Q: What is the target?

A: It is a sigma-70 family RNA polymerase sigma factor from Clostridiaceae, possibly just one domain. The site is a largely helical surface with an adjoining loop.

Q: These are the starting sequences.

Target: MKEKVKNNVTKEERRQMKQKLFRWGRTVDFCRNKQREIEKLQMIIKNYLMLEKNVPFLGKKDADCFIEAKQLYEMEVNKMEEYICKEMKQYSEMERYIEQLNYDEQMFLKLRYQKGHQYDYIALNTHKSRAKCFRDHDLILDKLILICRKQKAVA

Binder, a 69-residue minibinder: SIKKLIKKLKKFLKKLSKVAKTKLEKKIVKDTKILIKAISKNINSLNKEIAEEILGSMIESAKEFLISR

Co-folded model of the target and the binder:
Amino acid sequence: MKEKVKNNVTKEERRQMKQKLFRWGRTVDFCRNKQREIEKLQMIIKNYLMLEKNVPFLGKKDADCFIEAKQLYEMEVNKMEEYICKEMKQYSEMERYIEQLNYDEQMFLKLRYQKGHQYDYIALNTHKSRAKCFRDHDLILDKLILICRKQKAVA
Amino acid sequence: SIKKLIKKLKKFLKKLSKVAKTKLEKKIVKDTKILIKAISKNINSLNKEIAEEILGSMIESAKEFLISR
Repeated sequence: MKEKVKNNVTKEERRQMKQKLFRWGRTVDFCRNKQREIEKLQMIIKNYLMLEKNVPFLGKKDADCFIEAKQLYEMEVNKMEEYICKEMKQYSEMERYIEQLNYDEQMFLKLRYQKGHQYDYIALNTHKSRAKCFRDHDLILDKLILICRKQKAVA
Repeated sequence: SIKKLIKKLKKFLKKLSKVAKTKLEKKIVKDTKILIKAISKNINSLNKEIAEEILGSMIESAKEFLISR
């Protein structure tokens, strides 16, 4: 296999790509956890709606406190929903770059970044030396960096 | 029965306050304490069935927060 490294990939670019892949590997679980937090807040908002409607004899101070709390919780739900949308958009963008890799390269990234396996485990499961795994990882990073550069140039 | 539900909710809330870490979680605990006080102050003017429904729903909310920790 021959690599053509015309666009010199820097150590900093590799470091940044590793950070993006780490984020990519955690995004689905992160968003699931945020969705569960949204659901818990929505239960609290429902309780406040029930109380607000059915306690007309509360003092104005207490009533205003509950209205303000409910509005804040609604704002927090909206912020969490926007954050999930943004995270899933970035996840989908990284998926589009990863799809351009071959099957073995994609599997390597899934084992390393989604499942969190160390190189010794990956080497054993792919029948490669540990040194080969390090080299393959760098090659995959360089390919992704070049793909990312191409997409940004077209945009 | 309302009094019993308030006692139960206070018990779960105490557990929640021990494990609340984020600003939002701590605010939820604080706001729930204020809510319990408001219900207690107005216990005689509240519809009993509605108050029991609200307190029951709040207990379920507190349980869900504890389980997800």

Where do the answers come from?

A: All structures and binding outcomes here are computed predictions, not measurements. Each trial mutates the running best, initially the starting design, and is compared with it.

Q: The first trial combines Ser45Phe, Met58Ile and Ser61Thr. In binder helix 2, Ser45 grazes target Phe57; in helix 3, Met58 rests on target Asn47 and Ser61 hydrogen-bonds to it. Is binding predicted to be better?

A: No, worse. The variant has no reliable placement on the target, so contacts cannot identify a cause.

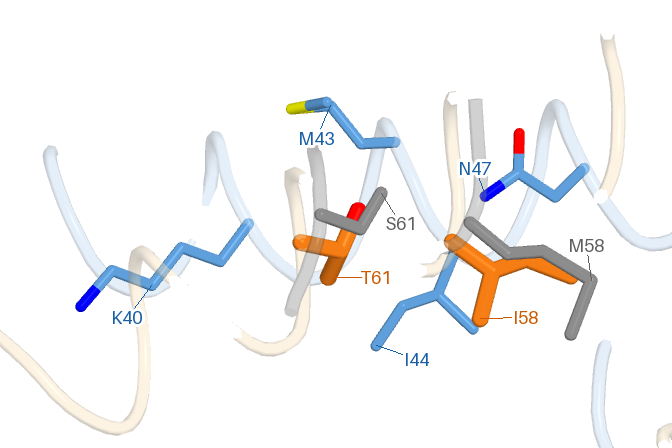
Ser61Thr and Met58Ile by target Met43, Ile44 and Asn47, with old side chains gray, new ones orange and target residues blue, as in every close-up. The close-ups each come from a single predicted structure, whose polar contacts are dashed; the text counts only contacts that most of the models share.

Q: Evaluate Leu24Lys with Glu53Leu. Leu24, in helix 2, contacts target Leu41 and Tyr73; Glu53, in helix 3, contacts target Met50.

A: A far worse binder is predicted, with no dependable pose. A charge in that hydrophobic patch may be costly, though either mutation could be responsible.

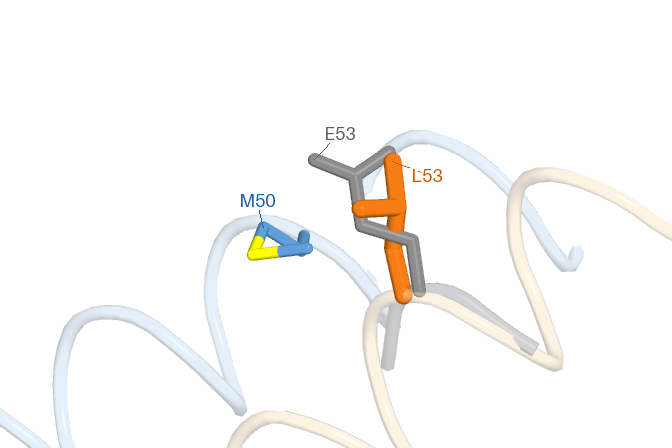
Glu53Leu by target Met50, with the variant overlaid on the earlier design's pose.

Q: Does Leu24Lys enhance binding alongside Asn42Ser? Leu24 sits on the same patch, and Asn42, in helix 2, brushes target Phe57 and Leu58.

A: No, predicted binding falls sharply, and the pose is uncertain. Two large drops share Lys24, which casts suspicion on it without isolating it.

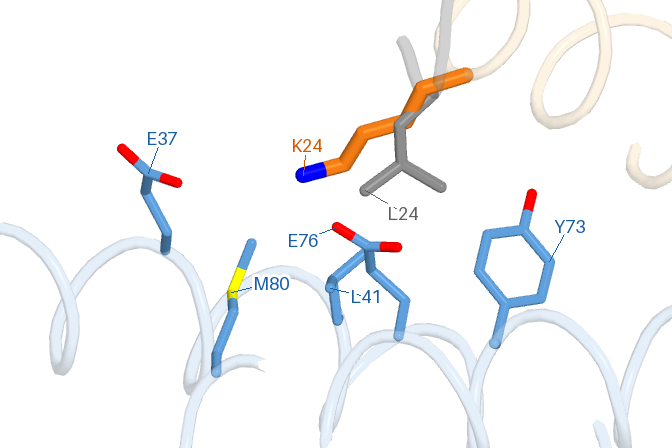
Leu24Lys near target Leu41, Tyr73 and Glu76.

Q: What is the outcome of Asn42Asp with Ile50Tyr? Asn42 skims the target loop, while Ile50, in helix 3, lies against target Asn54.

A: A large predicted reduction, without a trustworthy pose. The added charge or the bulky ring might fit poorly.

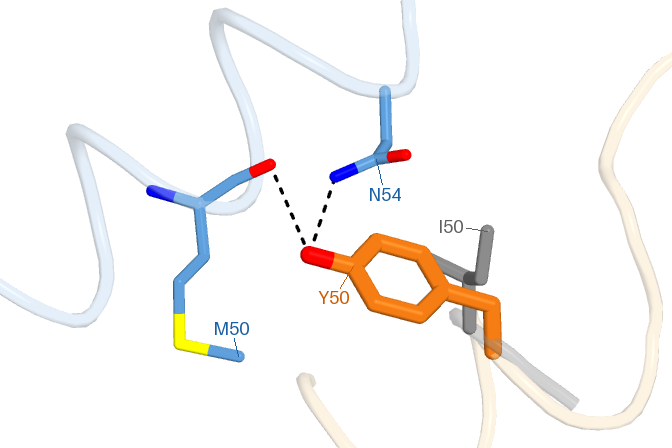
Ile50Tyr by target Met50 and Asn54.

Q: Is binding better with Ile6Lys, Asn42His and Glu64Ala? Ile6, in helix 1, has no lasting target contact, Asn42 skims the loop, and Glu64, in helix 3, meets target Lys40.

A: No, it is predicted to be worse, with the placement unresolved. Losing an acid beside a lysine could matter, as could disturbing the binder's fold.

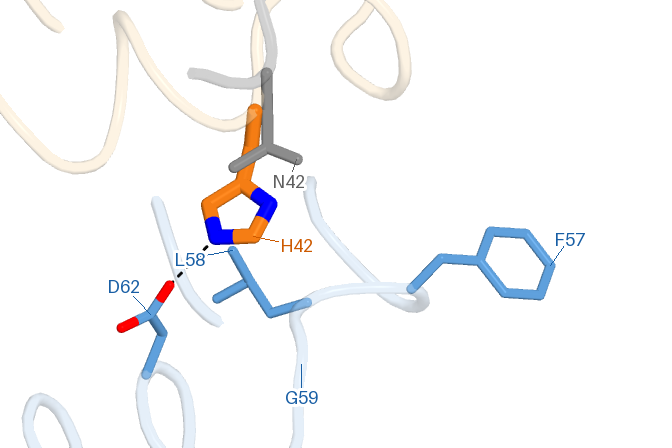
Asn42His near target Phe57, Leu58 and Asp62.

Q: Evaluate Ile34Tyr with Leu46Ile. Ile34, in helix 2, touches target Cys65; Leu46, in a binder loop, touches target Val55.

A: A better binder is predicted, and it becomes the running best. Tyr34 hydrogen-bonds to target Asp62 and lies against Asp62, Cys65 and Phe66, while Ile46 only grazes target Phe57. Tyrosine offers a ring for the hydrophobic surface and a hydroxyl for the acid, a plausible explanation, although the mutations come together.

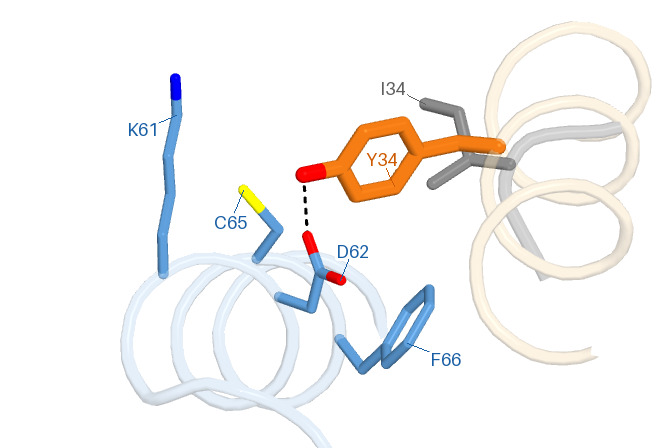
Ile34Tyr by target Asp62, Cys65 and Phe66.

Q: Do Ile28Met and Ile54Leu enhance binding? Ile28, in helix 2, contacts target Ile44 and Tyr73; Ile54, in helix 3, contacts target Met50 and Leu51.

A: No, they reduce predicted binding. Met28 keeps the same partners and Leu54 adds target Asn47, so the contacts leave the drop unexplained.

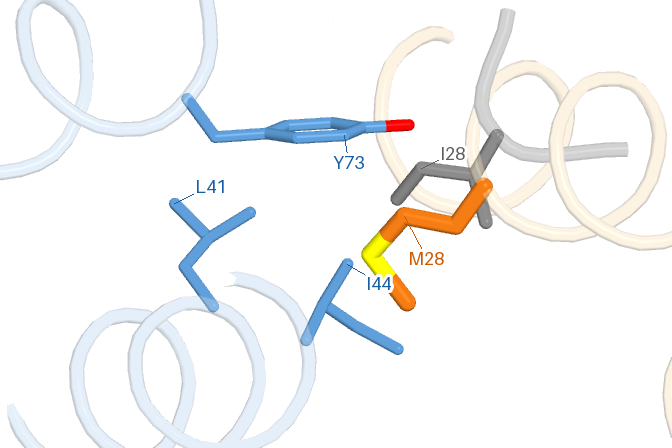
Ile28Met by target Leu41, Ile44 and Tyr73.

Q: What is the outcome of Ile54Leu alone, at that spot against target Met50 and Leu51?

A: A predicted improvement, and it is carried forward. Leu54 keeps both partners and reaches target Asn47, though binder Tyr34 loses its packing against target Asp62. Leucine branches farther from the backbone, which may suit both the helix and this surface. The comparison points to Met28 as the previous trial's burden.

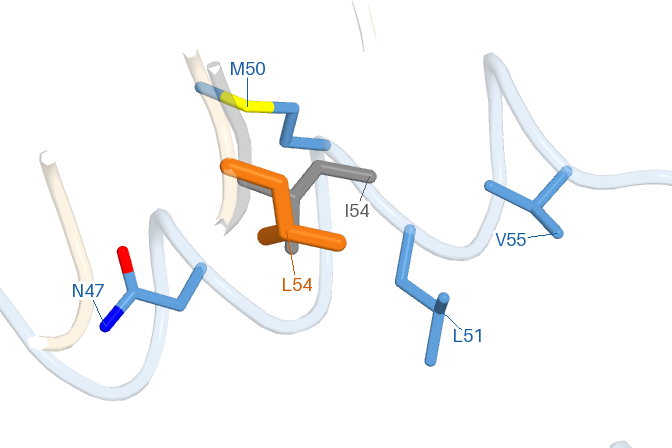
Ile54Leu by target Asn47, Met50 and Leu51.

Q: Is binding better with Tyr34Phe? Tyr34 hydrogen-bonds to target Asp62 and rests on Cys65 and Phe66.

A: No, the prediction is worse. Phe34 touches target Asp62 and Phe66 but loses the hydrogen bond and the Cys65 contact. Only the hydroxyl is removed, so its bond to the acid probably matters.

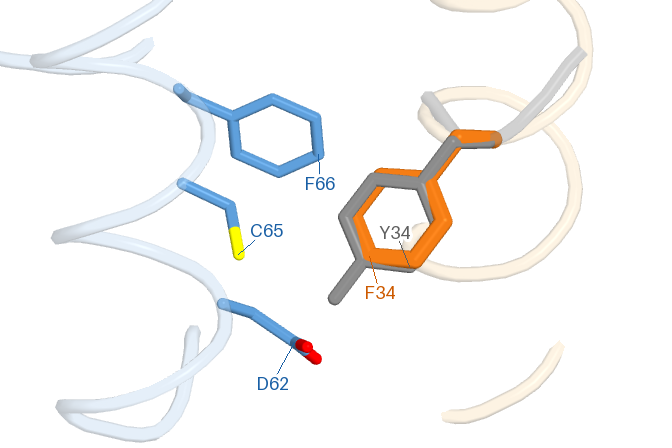
Tyr34Phe by target Asp62, Cys65 and Phe66.

Q: Evaluate Lys27Arg with Ile28Met. These helix 2 neighbors contact target Leu72, and target Ile44 and Tyr73, respectively.

A: A far worse binder is predicted. Arg27 only brushes target Leu72 and Tyr73, while Met28 keeps its partners. Binder Leu35 loses target Tyr48, and binder Asn42 and Ile46 lose target Phe57, suggesting that the pair shifts the whole helix.

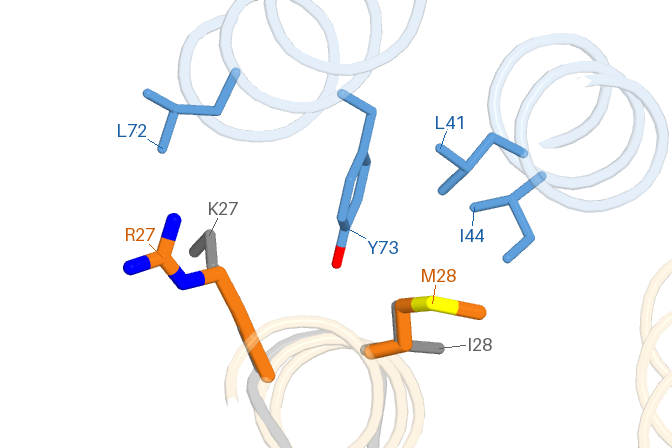
Ile28Met and Lys27Arg by target Ile44, Leu72 and Tyr73.

Q: Do Ile28Leu and Asn42Met enhance binding? Ile28 sits on target Ile44 and Tyr73, and Asn42 now rests on target Phe57.

A: No, they greatly reduce predicted binding. With no credible pose, the cause stays open.

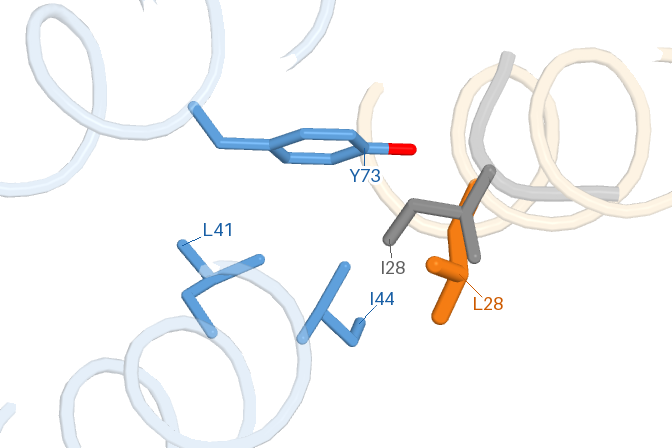
Ile28Leu by target Leu41, Ile44 and Tyr73.

Q: What is the outcome of Lys27Arg, Ala38Val and Ser61Thr? Lys27 touches target Leu72, Ala38 in helix 2 touches target Phe66, and Ser61 hydrogen-bonds to target Asn47.

A: A predicted improvement, so all three join the running best. Arg27 stays on target Leu72, Val38 adds Asp62, and Thr61 keeps the Asn47 bond while reaching Met43 and Ile44. Binder Asp31 also gains packing against target Tyr73. Slightly larger side chains probably fill gaps, but none earns individual credit. Arg27 and Thr61 each appeared in a poorer variant, so context seems to matter.

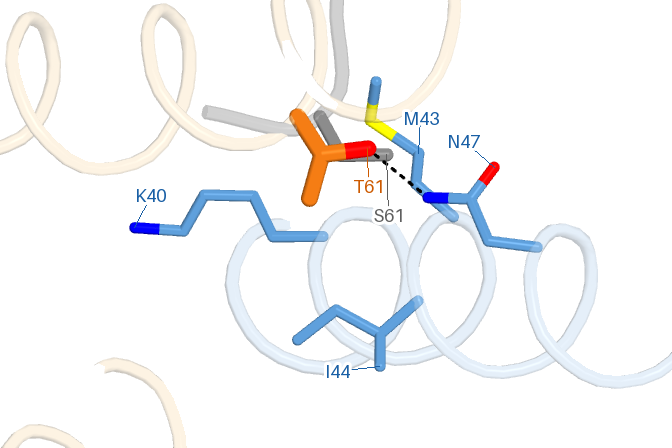
Ser61Thr by target Met43, Ile44 and Asn47.

Q: Is binding better with Glu53Gln? Glu53 lies against target Met50.

A: No, it is predicted to be about the same. Gln53 makes only glancing contact with that methionine, suggesting that neither the charge nor this contact is crucial.

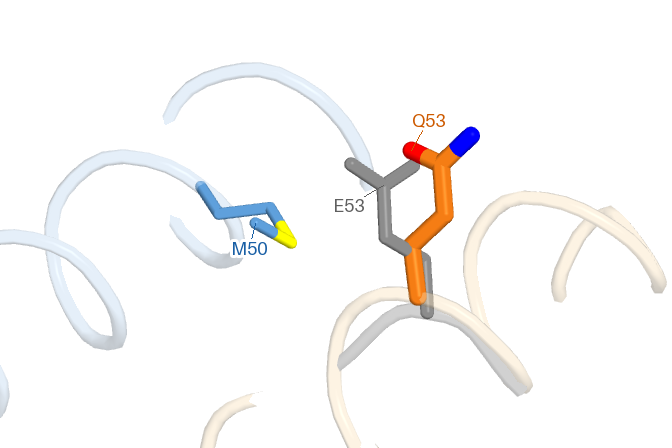
Glu53Gln by target Met50.

Q: Evaluate Ile28Met alone. Ile28 still contacts target Ile44 and Tyr73.

A: Equivalent, in the prediction, so it is not kept. Met28 touches target Ile44 and makes a backbone hydrogen bond with Tyr73, while binder Thr61 loses target Ile44. These may offset each other. Methionine's earlier cost apparently depends on the surrounding design.

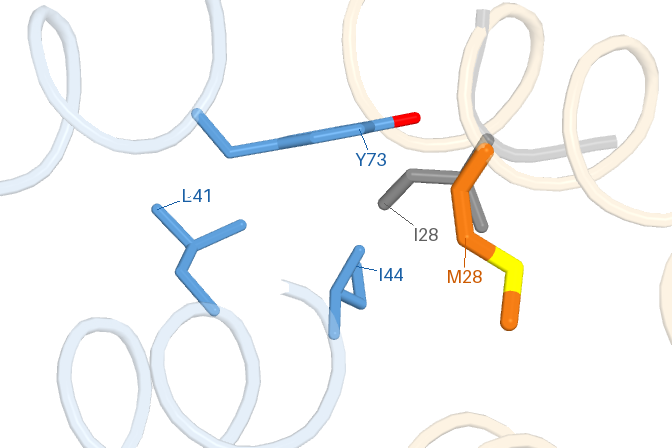
Ile28Met by target Leu41, Ile44 and Tyr73.

Q: Does Ser45Phe enhance binding? Ser45 now rests on target Phe57.

A: No, predicted binding is essentially unaltered. Phe45 meets target Pro56 instead. Binder Val38 and Ile39 gain target Leu51, and binder Asn42 trades target Phe57 for Val55, but contacts with target Asp62 and Met43 are lost. The ring seems to redistribute packing without net benefit.

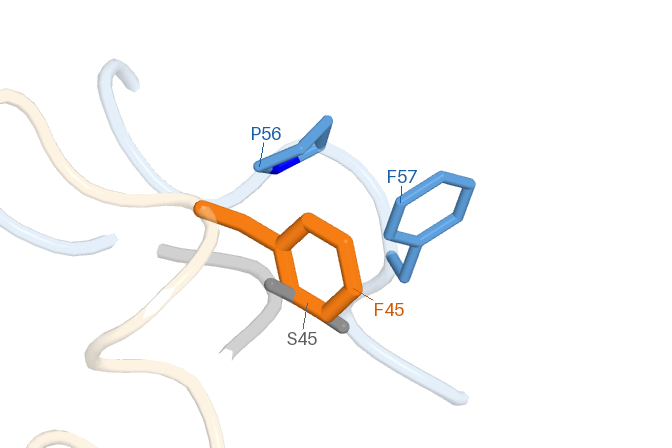
Ser45Phe by target Pro56 and Phe57.

Q: What is the outcome of Met58Ile? Met58 rests on target Asn47.

A: No meaningful shift is predicted. Ile58 keeps that contact, so either hydrophobic side chain appears adequate.

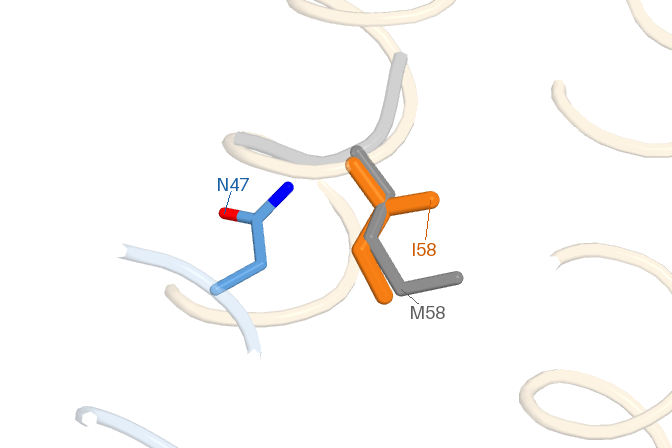
Met58Ile by target Asn47.

Q: Is binding better with Arg27Phe, Asn42Leu and Met58Thr? The current residues touch target Leu72, Phe57 and Asn47, respectively.

A: No, it is predicted to be far worse. Phe27 spreads over target Ala69, Leu72 and Tyr73, Leu42 moves to Val55, and Thr58 only grazes Asn47. New contacts form with target Tyr48 and Glu37, but binder Leu24, Leu35 and Val38 lose target Tyr73, Phe66 and Asp62, respectively. The gains may come at the expense of more useful packing.

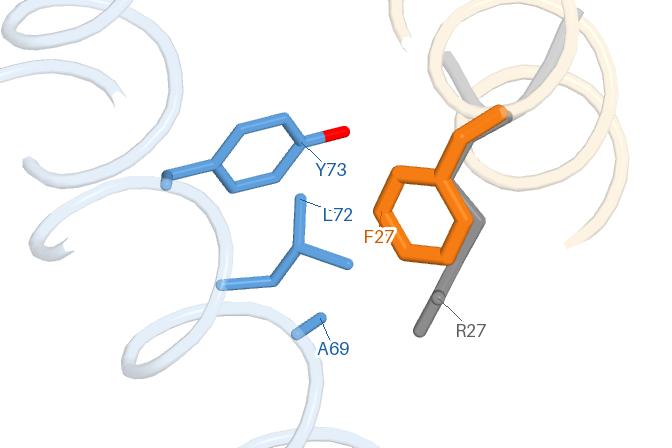
Arg27Phe by target Ala69, Leu72 and Tyr73.

Q: Evaluate Ile28Gln, Leu35Gln and Val38Phe, all in helix 2. Ile28 contacts target Ile44 and Tyr73, Leu35 contacts Tyr48 and Phe66, and Val38 contacts Asp62 and Phe66.

A: Predicted to be equivalent, so the running best stands. Gln28 adds target Leu41 and a backbone hydrogen bond with Tyr73. Gln35 leaves target Phe66 but hydrogen-bonds to Asn47 and the Ile44 backbone, and Phe38 adds target Leu51, Val55 and Leu58. Meanwhile, binder Asn42 and Ser45 lose target Phe57, and binder Glu53 loses target Met50. Gains and losses plausibly cancel.

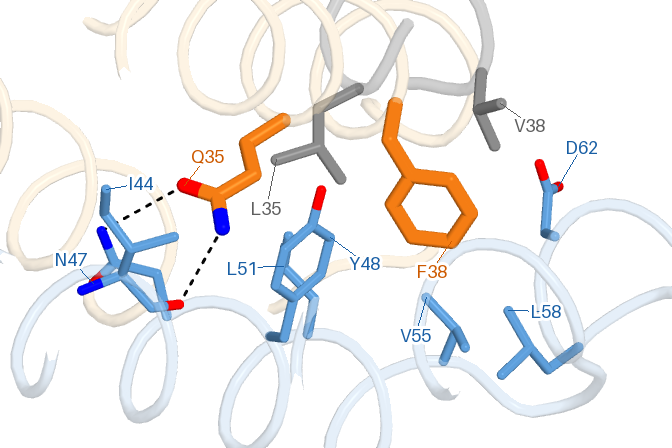
Val38Phe and Leu35Gln near target Asn47, Tyr48, Leu51 and Val55.

Q: Does Leu35Phe enhance binding? Leu35 contacts target Tyr48 and Phe66.

A: No, it reduces predicted binding. Phe35 keeps target Tyr48 and gains Asn47 and Leu51, but leaves Phe66. Binder Asp31 and Tyr34 gain contacts, while the same Phe57 and Met50 contacts disappear. The ring may reseat the binder without glutamine's compensating hydrogen bonds.

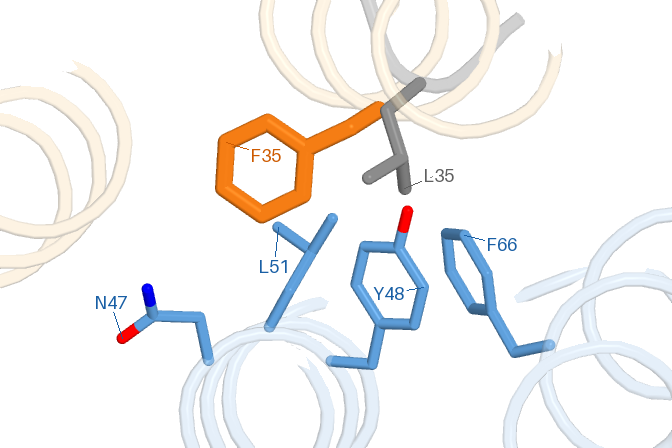
Leu35Phe by target Asn47, Tyr48, Leu51 and Phe66.

Q: Which design is best overall?

A: The one carrying Lys27Arg, Ile34Tyr, Ala38Val, Leu46Ile, Ile54Leu and Ser61Thr. It is predicted to bind far better than the start, with a confidently modelled interface.

Its sequence is: SIKKLIKKLKKFLKKLSKVAKTKLEKRIVKDTKYLIKVISKNINSINKEIAEELLGSMIETAKEFLISR

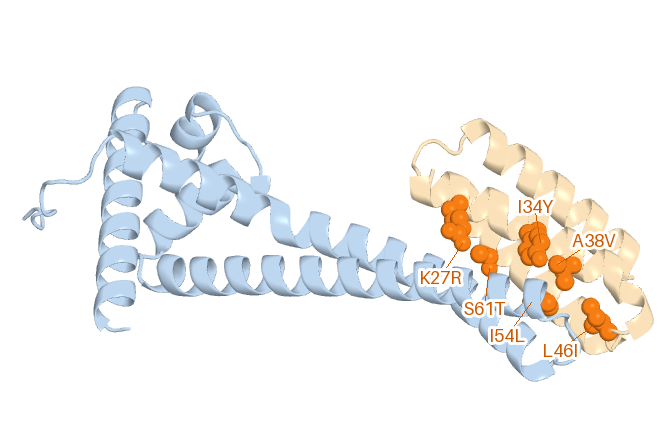
The final complex, with the target pale blue, the binder pale orange and side chains that differ from the start as orange spheres.

Q: What does this target want from a binder?

A: The predictions favor two helices combining hydrophobic packing with well-placed polar groups. The clearest evidence supports binder Tyr34, whose hydroxyl reaches target Asp62, and binder Leu54 against target Asn47 and Met50.

On helix 2, they favor aliphatic residues at 24 and 28 against target Leu41, Ile44 and Tyr73, and leucine at 35 against Tyr48 and Phe66. Binder Asp31 hydrogen-bonds to target Tyr73 and binder Lys41 forms a salt bridge with target Asp62, though neither is varied. On helix 3, binder Ser57 and Thr61 offer hydroxyls to target Asn47, and binder Phe65 covers target Lys40 and Ile44. Binder Arg27, Val38 and Thr61 are supported as a group, and Ile46 only alongside Tyr34. Binder positions 45, 53 and 58 tolerate some change.

The predictions argue against phenylalanine at binder positions 34 and 35. Lysine at 24 and replacements for Asn42 also deserve caution: they always accompany poorer predicted binding, though never as lone mutations. Extra contacts appear to help most when the existing packing survives.